# Designing a nanobody against an HMA domain-containing protein

The target is an HMA domain-containing protein from Cytophagales.

Target sequence: MDKQIKFKTNVKCGACVAGITPAMDNLKAKHWEVDLTSPDRILTVQGEIKPEEIKAALDRSGYKGESI

Starting nanobody, numbered sequentially along the chain: QVQLQESGGGLVQAGGSLRLSCAASGHLADVYAFGWFRQAPGKEREFVGAIIWSDGSTSYADSVKDRFTISRDNAKNTVYLEMNNLKPEDTAVYYCAASARITNRLRDERRYNYWGQGTQVTVSS

The two are predicted to dock like this:
Amino acid sequence: MDKQIKFKTNVKCGACVAGITPAMDNLKAKHWEVDLTSPDRILTVQGEIKPEEIKAALDRSGYKGESI
Amino acid sequence: QVQLQESGGGLVQAGGSLRLSCAASGHLADVYAFGWFRQAPGKEREFVGAIIWSDGSTSYADSVKDRFTISRDNAKNTVYLEMNNLKPEDTAVYYCAASARITNRLRDERRYNYWGQGTQVTVSS
């Protein structure tokens, strides 16, 4: 079963794709998504990715994230 | 909080063309993408294509690639599915759906939060 890591983020809207998508794709995760119906804009990452790598990718995109 | 209404379905001869419309209303600021799905009698619902709202980029199922085109009209908050060279196997109920998830898995219907009621397309031979 693949591991899931969740972050609270400050991603605001669907038009934020250009900033976050390249960074998330570079992680080579099995799956990733940001739930815009969640007030906390929960990012879920599946695969063997360390939380610090996810945090760094968010930072490079100009977003903030906090591991849950 | 997002409402979707499909229109434009009907009966068409094989080889013909049809354009479906999906009018969206409600809280559209959180919508990342729109998708078209279809379900033929006795079959599971299948992905047809998707459009990312912010930049208009599209993707399609292999079975409809080069025959179907998805487009948008930002002013009317409307997504279109233009279907050309229709075949009897394209007969189905066509659904418009909207995703409030930023994701690389838009082919998966489980990523879509809002759905229209569907419009019937029938292609006669």
């Amino acid at each position: 079963m693949d591991k899931q890591i969740k972050f609270k983020t400050n991603v605001k809207c669907g038009a934020c794709v250009a900033g976050i998508t390249p960074a998330m794709d570079n992680l080579k995760a099995k799956h990733w998504e940001v739930d815009l119906t969640s007030p906390d804009r929960i990012l879920t990452v599946q695969g063997e990715i360390k939380p610090e790598e996810i945090k760094a990718a968010l930072d490079r995109s100009g977003y903030k994230g906090e591991s849950i | 909080q997002v409402q979707l209404q499909e229109s434009g379905g009907g009966l068409v001869q094989a080889g013909g063309s049809l354009r479906l419309s999906c009018a969206a209303s409600g809280h559209l600021a959180d919508v990342y993408a729109f998708g078209w799905f279809r379900q033929a009698p006795g079959k599971e619902r299948e992905f047809v294509g998707a459009i990312i709202w912010s930049d208009g980029s599209t993707s399609y199922a292999d079975s409809v690639k080069d025959r179907f085109t998805i487009s948008r009209d930002n002013a009317k908050n409307t997504v279109y599915l233009e279907m050309n060279n229709l075949k009897p196997e394209d007969t189905a109920v066509y659904y418009c759906a909207a995703s409030a998830r930023i994701t690389n898995r838009l082919r998966d219907e489980r990523r879509y939060n809002y759905w229209g009621q569907g419009t019937q397309v029938t292609v006669s031979s």

Every structure here is computed, and every statement about binding is inferred from those models, with nothing measured.

## CDR3 and CDR1 at the target's polar surface

Round 1. Arg105, in the binder's CDR3 loop, rests against His31 on a target strand. What does Arg105→Ser do?

Prediction: The substitution ranks better than the starting design, and this variant becomes the reference. Ser105 hydrogen bonds to His31, while binder Asn104 gains contact with His31 and hydrogen bonds to the backbone of target Trp32. The smaller side chain probably lets the loop settle against the strand.

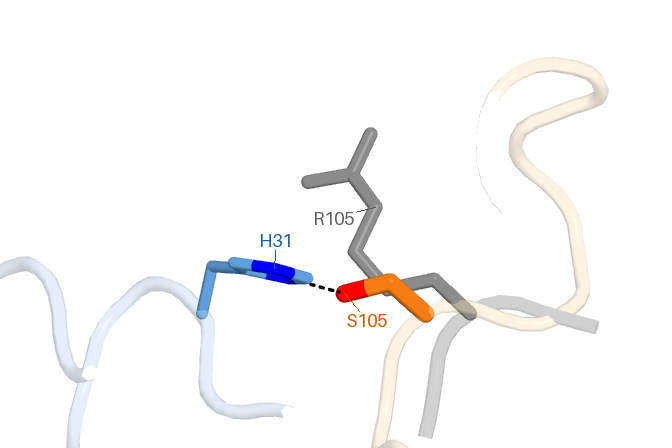
Arg105→Ser beside target His31, with the old side chain gray, the new one orange and the target blue. In every panel, a dashed line is a polar contact in that particular model; a bond that most other predictions lack is treated as absent in the text.

Round 2. In CDR1, binder Asp30 touches target Leu36 and forms a salt bridge with target Arg41. How does Asp30→Gln fare?

Prediction: It ranks about the same, so the reference stays. Gln30 trades both contacts for a hydrogen bond to the Leu36 backbone, which may offset their loss.

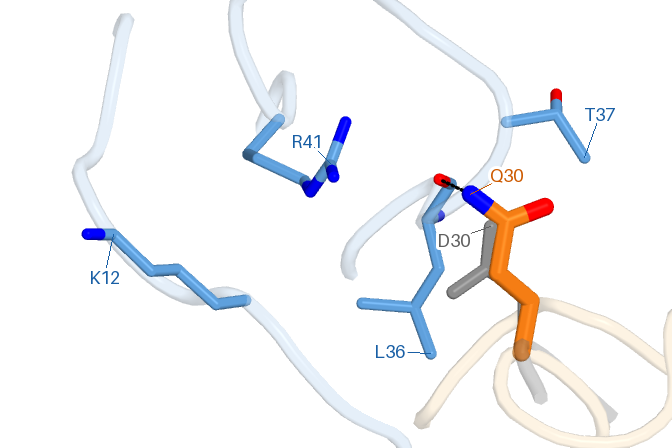
Asp30→Gln with target Lys12, Leu36, Thr37 and Arg41.

Round 3. Binder Arg101 and Arg111 both form salt bridges with target Glu33, and Arg111 also touches and hydrogen bonds to target His31. What follows from Arg101→Tyr together with Arg111→Gln?

Prediction: The pair is predicted to boost binding, and both substitutions enter the reference. Tyr101 lies against target Glu33 and Asp35, and Gln111 hydrogen bonds to Glu33. This acidic patch apparently does not require positive partners, though neither substitution can be credited alone.

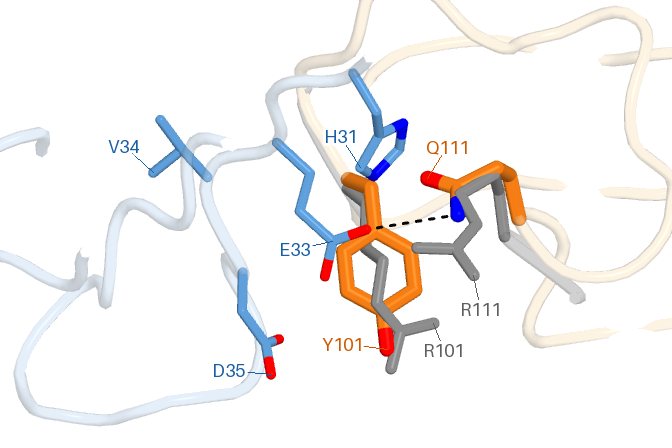
Arg101→Tyr and Arg111→Gln with target His31, Glu33, Val34 and Asp35.

## The strand edge and its hydrophobic neighbors

Round 4. Binder Asn104 contacts target His31 and Trp32, and hydrogen bonds to the Trp32 backbone through both its main chain and its side chain. What is the effect of Asn104→Phe?

Prediction: It is computed to be strongly unfavorable and is dropped. The model finds no reliable placement for the binder. Phenylalanine cannot make the amide's hydrogen bond, and its ring may crowd the paired backbones.

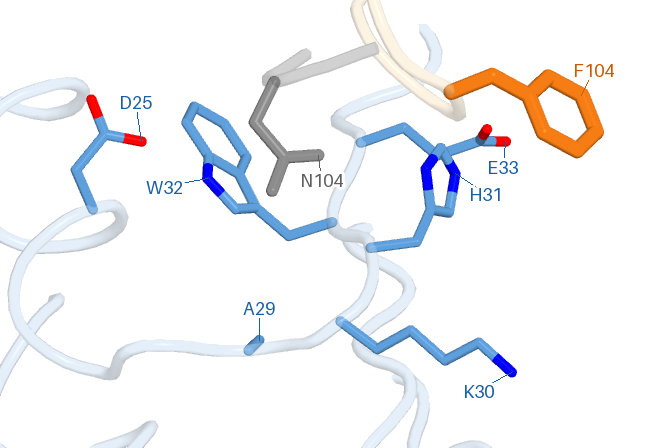
Asn104→Phe laid onto the reference pose, near target Ala29, His31 and Trp32.

Round 5. Binder Ile102 sits among target Val17, Trp32, Val34 and Leu36, and pairs its backbone with that of Val34. How does Ile102→Asn compare?

Prediction: By the model, this variant is far less likely to bind, so Ile102 stays. No dependable complex emerges. A short, polar amide is probably a poor filling for this hydrophobic pocket between helix and strand.

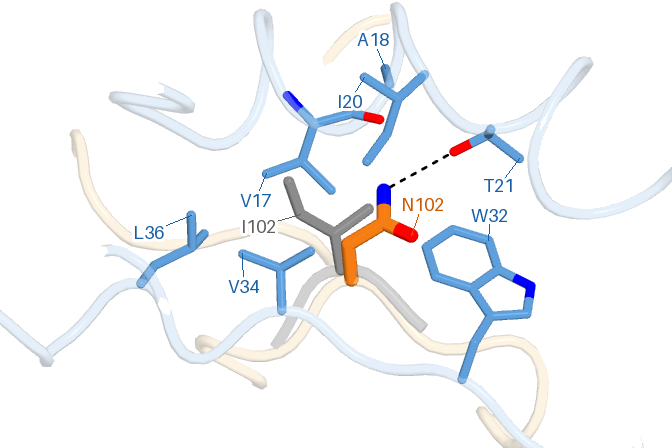
Ile102→Asn among target residues including Val17, Trp32, Val34 and Leu36.

Round 6. Binder Ile102 occupies that pocket, while binder Tyr114 only grazes target Thr37. What happens with Ile102→Lys and Tyr114→Phe?

Prediction: The variant ranks far worse, and neither change is kept. Its position on the target is uncertain. Placing a charge among hydrophobic side chains is the likelier cause, but the two substitutions are not tested separately.

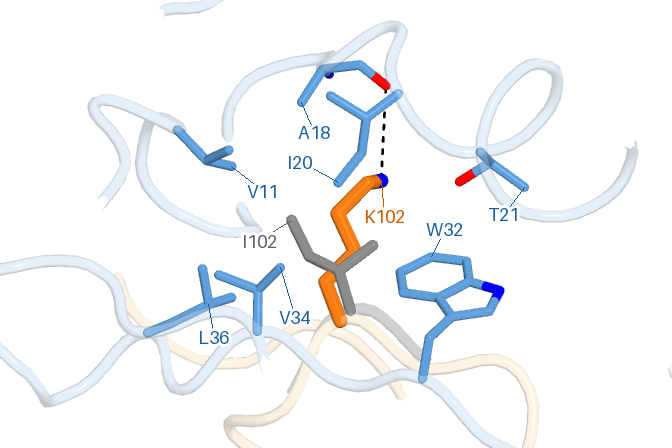
Ile102→Lys among target residues including Ile20, Trp32, Val34 and Leu36.

## Around the pocket in CDR1, CDR2 and CDR3

Round 7. Binder Val31, in CDR1, has no consistent contact with the target. What does Val31→Gln do?

Prediction: It is predicted to diminish binding sharply, and Val31 remains. The model cannot place the variant with confidence, and target contacts do not explain why. Valine may help hold the binder's own loops in shape.

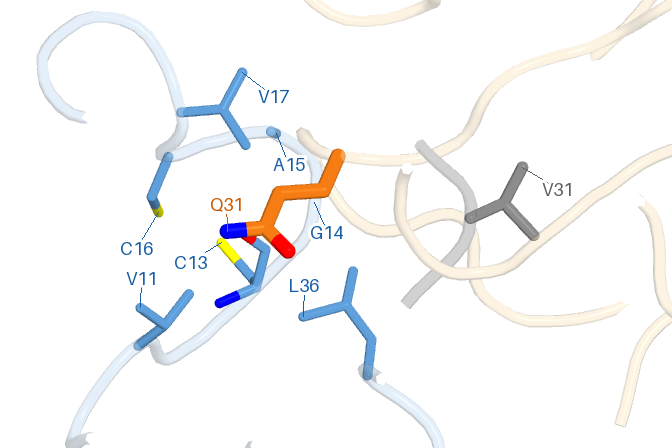
Val31→Gln laid onto the reference pose, near target Cys13, Gly14, Val17 and Leu36.

Round 8. Binder Gln111 hydrogen bonds to target Glu33. How does Gln111→Asn rank?

Prediction: It ranks far worse, and the reference keeps Gln111. No trustworthy binding arrangement is found. Asparagine carries the same amide on a side chain one carbon shorter, and since arginine and glutamine both reach Glu33, length plausibly matters here.

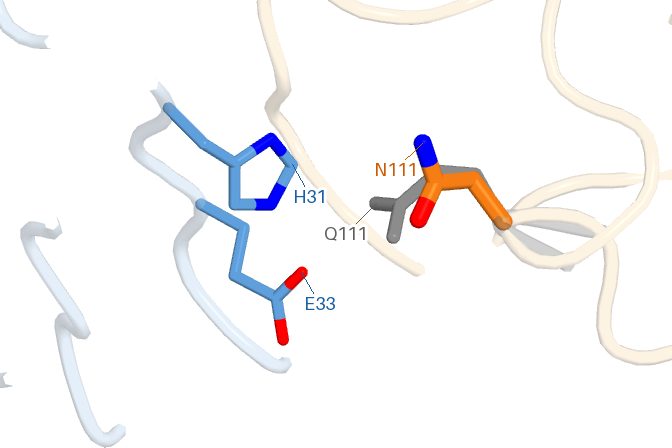
Gln111→Asn with target His31 and Glu33.

Round 9. Binder Asp30 still lies against target Leu36 and pairs with the charge of target Arg41. What comes of Asp30→Asn?

Prediction: The change is computed to be roughly neutral and is not adopted. Asn30 loses the salt bridge, keeps touching Leu36 and hydrogen bonds to its backbone. As with glutamine, a neutral polar contact seems able to stand in for the charge pair.

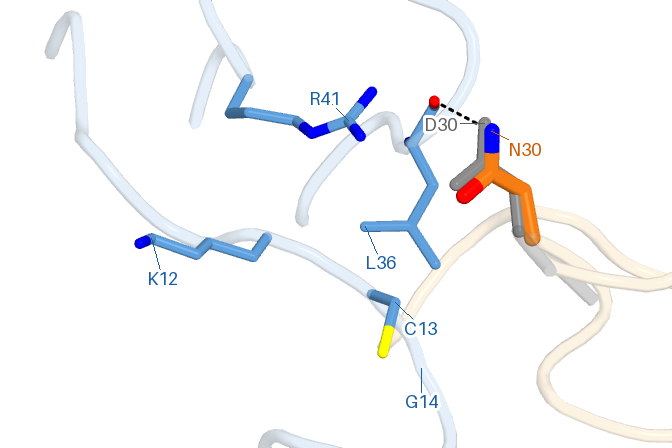
Asp30→Asn with target Lys12, Cys13, Gly14, Leu36 and Arg41.

Round 10. Binder Ser54, in CDR2, touches target Ala15, and binder Tyr101 lies on target Glu33 and Asp35. What do Ser54→Ala and Tyr101→Lys do together?

Prediction: Predicted binding is about unchanged, and the reference stands. Ala54 only brushes target Ala15 and Val17. Lys101 loses Asp35 but rests against Glu33 and forms a salt bridge with it, perhaps a fair exchange for the ring's packing. Binder Ile102 also shifts a contact from target Val17 to Ile20.

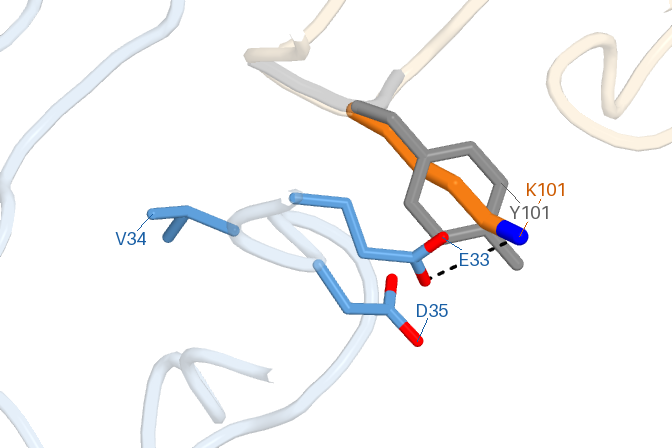
Tyr101→Lys with target Glu33, Val34 and Asp35.

## The center of CDR3 and neighboring CDR1

Round 11. Binder Ile102 contacts target Val17, Trp32, Val34 and Leu36. What is the effect of Ile102→Tyr?

Prediction: The variant ranks about level with the reference, which retains Ile102. Tyr102 keeps the backbone pairing with Val34 and touches target Gly19, Ile20, Trp32 and Leu36. It also hydrogen bonds to the target's Thr21 side chain and the backbone of Ile20 and Thr21. Unlike asparagine or lysine, it offers a broad nonpolar ring, which probably suits the pocket while the hydroxyl finds partners on the helix.

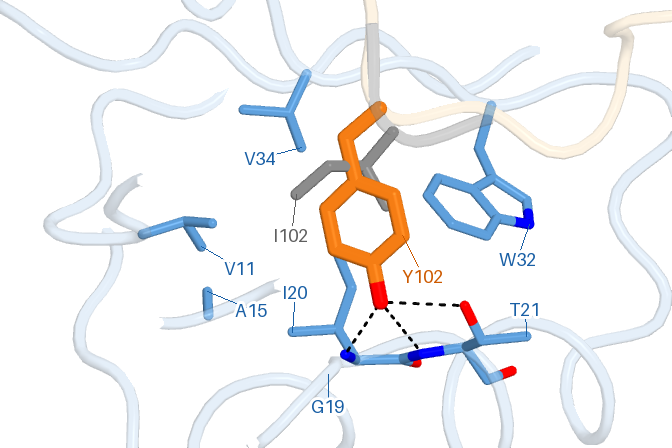
Ile102→Tyr among target residues including Gly19, Ile20, Thr21 and Trp32.

Round 12. Binder Ala29, in CDR1, lightly touches target Cys13 and Gly14, and binder Tyr101 meets target Glu33 and Asp35. How do Ala29→Ser and Tyr101→Lys fare?

Prediction: By the model, the variant is about as likely to bind as the reference, and neither substitution is carried forward. Ser29 remains at the fringe, and Lys101 again touches Glu33 and forms a salt bridge. Lysine thus appears tolerated, though both tests include a second change.

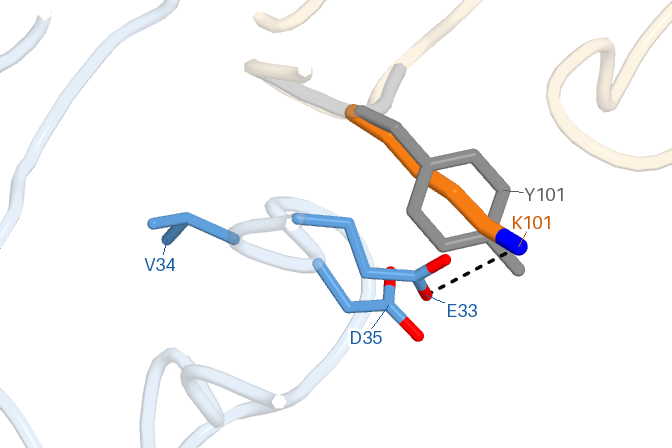
Tyr101→Lys beside target Glu33, Val34 and Asp35.

Round 13. Binder Thr103 hydrogen bonds to the backbone of target Trp32 and leans on target Glu33. What does Thr103→Pro do?

Prediction: The substitution is computed to be highly unfavorable and is discarded. The binder has no well-defined placement. Proline lacks the hydroxyl and restricts the backbone, which could disturb the strand pairing on either side.

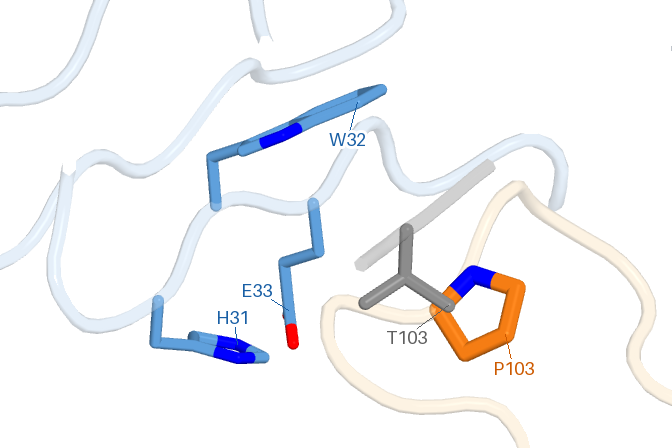
Thr103→Pro laid onto the reference pose, with target His31, Trp32 and Glu33.

Round 14. Binder Thr103 engages target Trp32 and Glu33, and binder Ser105 hydrogen bonds to target His31. What follows from Thr103→Arg with Ser105→Leu?

Prediction: Together they are predicted to diminish binding greatly, so both are set aside. The model yields no convincing complex. Each replaces a small hydroxyl-bearing residue with a bulkier one, so lost hydrogen bonds or crowding at either position could be responsible.

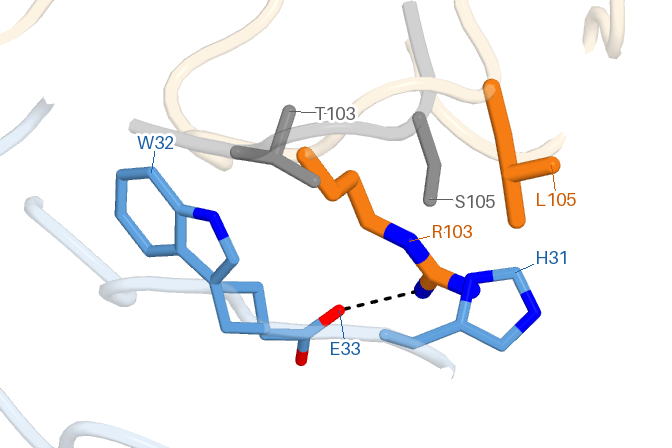
Thr103→Arg and Ser105→Leu with target His31, Trp32 and Glu33.

Round 15. Binder Tyr101 spans target Glu33 and Asp35. How does Tyr101→Val compare?

Prediction: It ranks far worse, leaving Tyr101 in place. Val101 touches only Glu33. Losing Asp35 is unlikely to be the whole explanation, because lysine loses it too. Valine may fall short because it offers neither a broad ring nor the salt bridge of lysine or arginine.

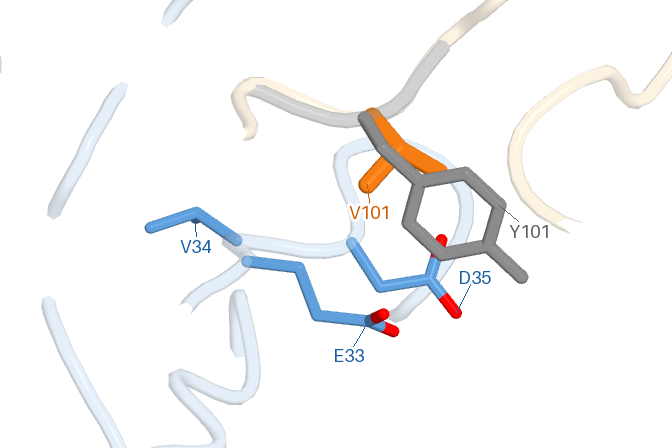
Tyr101→Val with target Glu33, Val34 and Asp35.

Round 16. Binder Tyr32, in CDR1, rests against Val17 on the target's helix. What does Tyr32→Asn do?

Prediction: The substitution is computed to be favorable and joins the reference. Asn32 makes only glancing contact with target Gly14, Val17 and Leu36, so its contacts do not explain the gain. Removing the ring may give the neighboring loops room to settle.

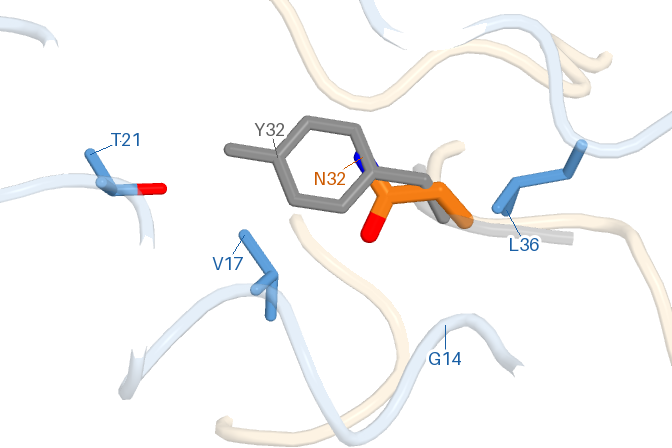
Tyr32→Asn with target Gly14, Val17, Thr21 and Leu36.

## The whole interface

The best design carries Tyr32→Asn, Arg101→Tyr, Arg105→Ser and Arg111→Gln. It ranks far better than the start, and its interface is predicted with moderate confidence.

Final sequence: QVQLQESGGGLVQAGGSLRLSCAASGHLADVNAFGWFRQAPGKEREFVGAIIWSDGSTSYADSVKDRFTISRDNAKNTVYLEMNNLKPEDTAVYYCAASAYITNSLRDERQYNYWGQGTQVTVSS

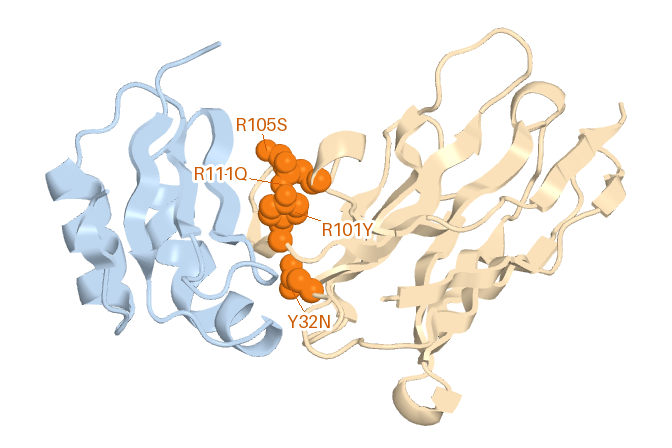
The final complex, with the target pale blue, the binder pale orange and the side chains that differ from the start as orange spheres.

The predictions favor a CDR3 that runs along the target's strand edge, with binder Ala100, Ile102 and Asn104 pairing backbones with target Leu36, Val34 and Trp32, respectively. Binder position 102 calls for a substantial nonpolar surface, from isoleucine or tyrosine. In the final model, Ile102 contacts target Cys16, Val17, Trp32 and Leu36. Small polar residues suit the next stretch, where binder Thr103, Asn104 and Ser105 together hydrogen bond to target Ala29, His31 and Trp32.

Facing target Glu33, the model favors tyrosine or lysine at binder position 101 and the reach of glutamine at 111. In CDR1 it accepts aspartate, asparagine or glutamine at 30, and prefers valine to glutamine at 31 and asparagine to tyrosine at 32.

The predictions argue against valine at binder position 101, asparagine at 102 or 111, proline at 103 and phenylalanine at 104. Lysine at 102, arginine at 103 and leucine at 105 also look risky, though that evidence comes only from paired substitutions.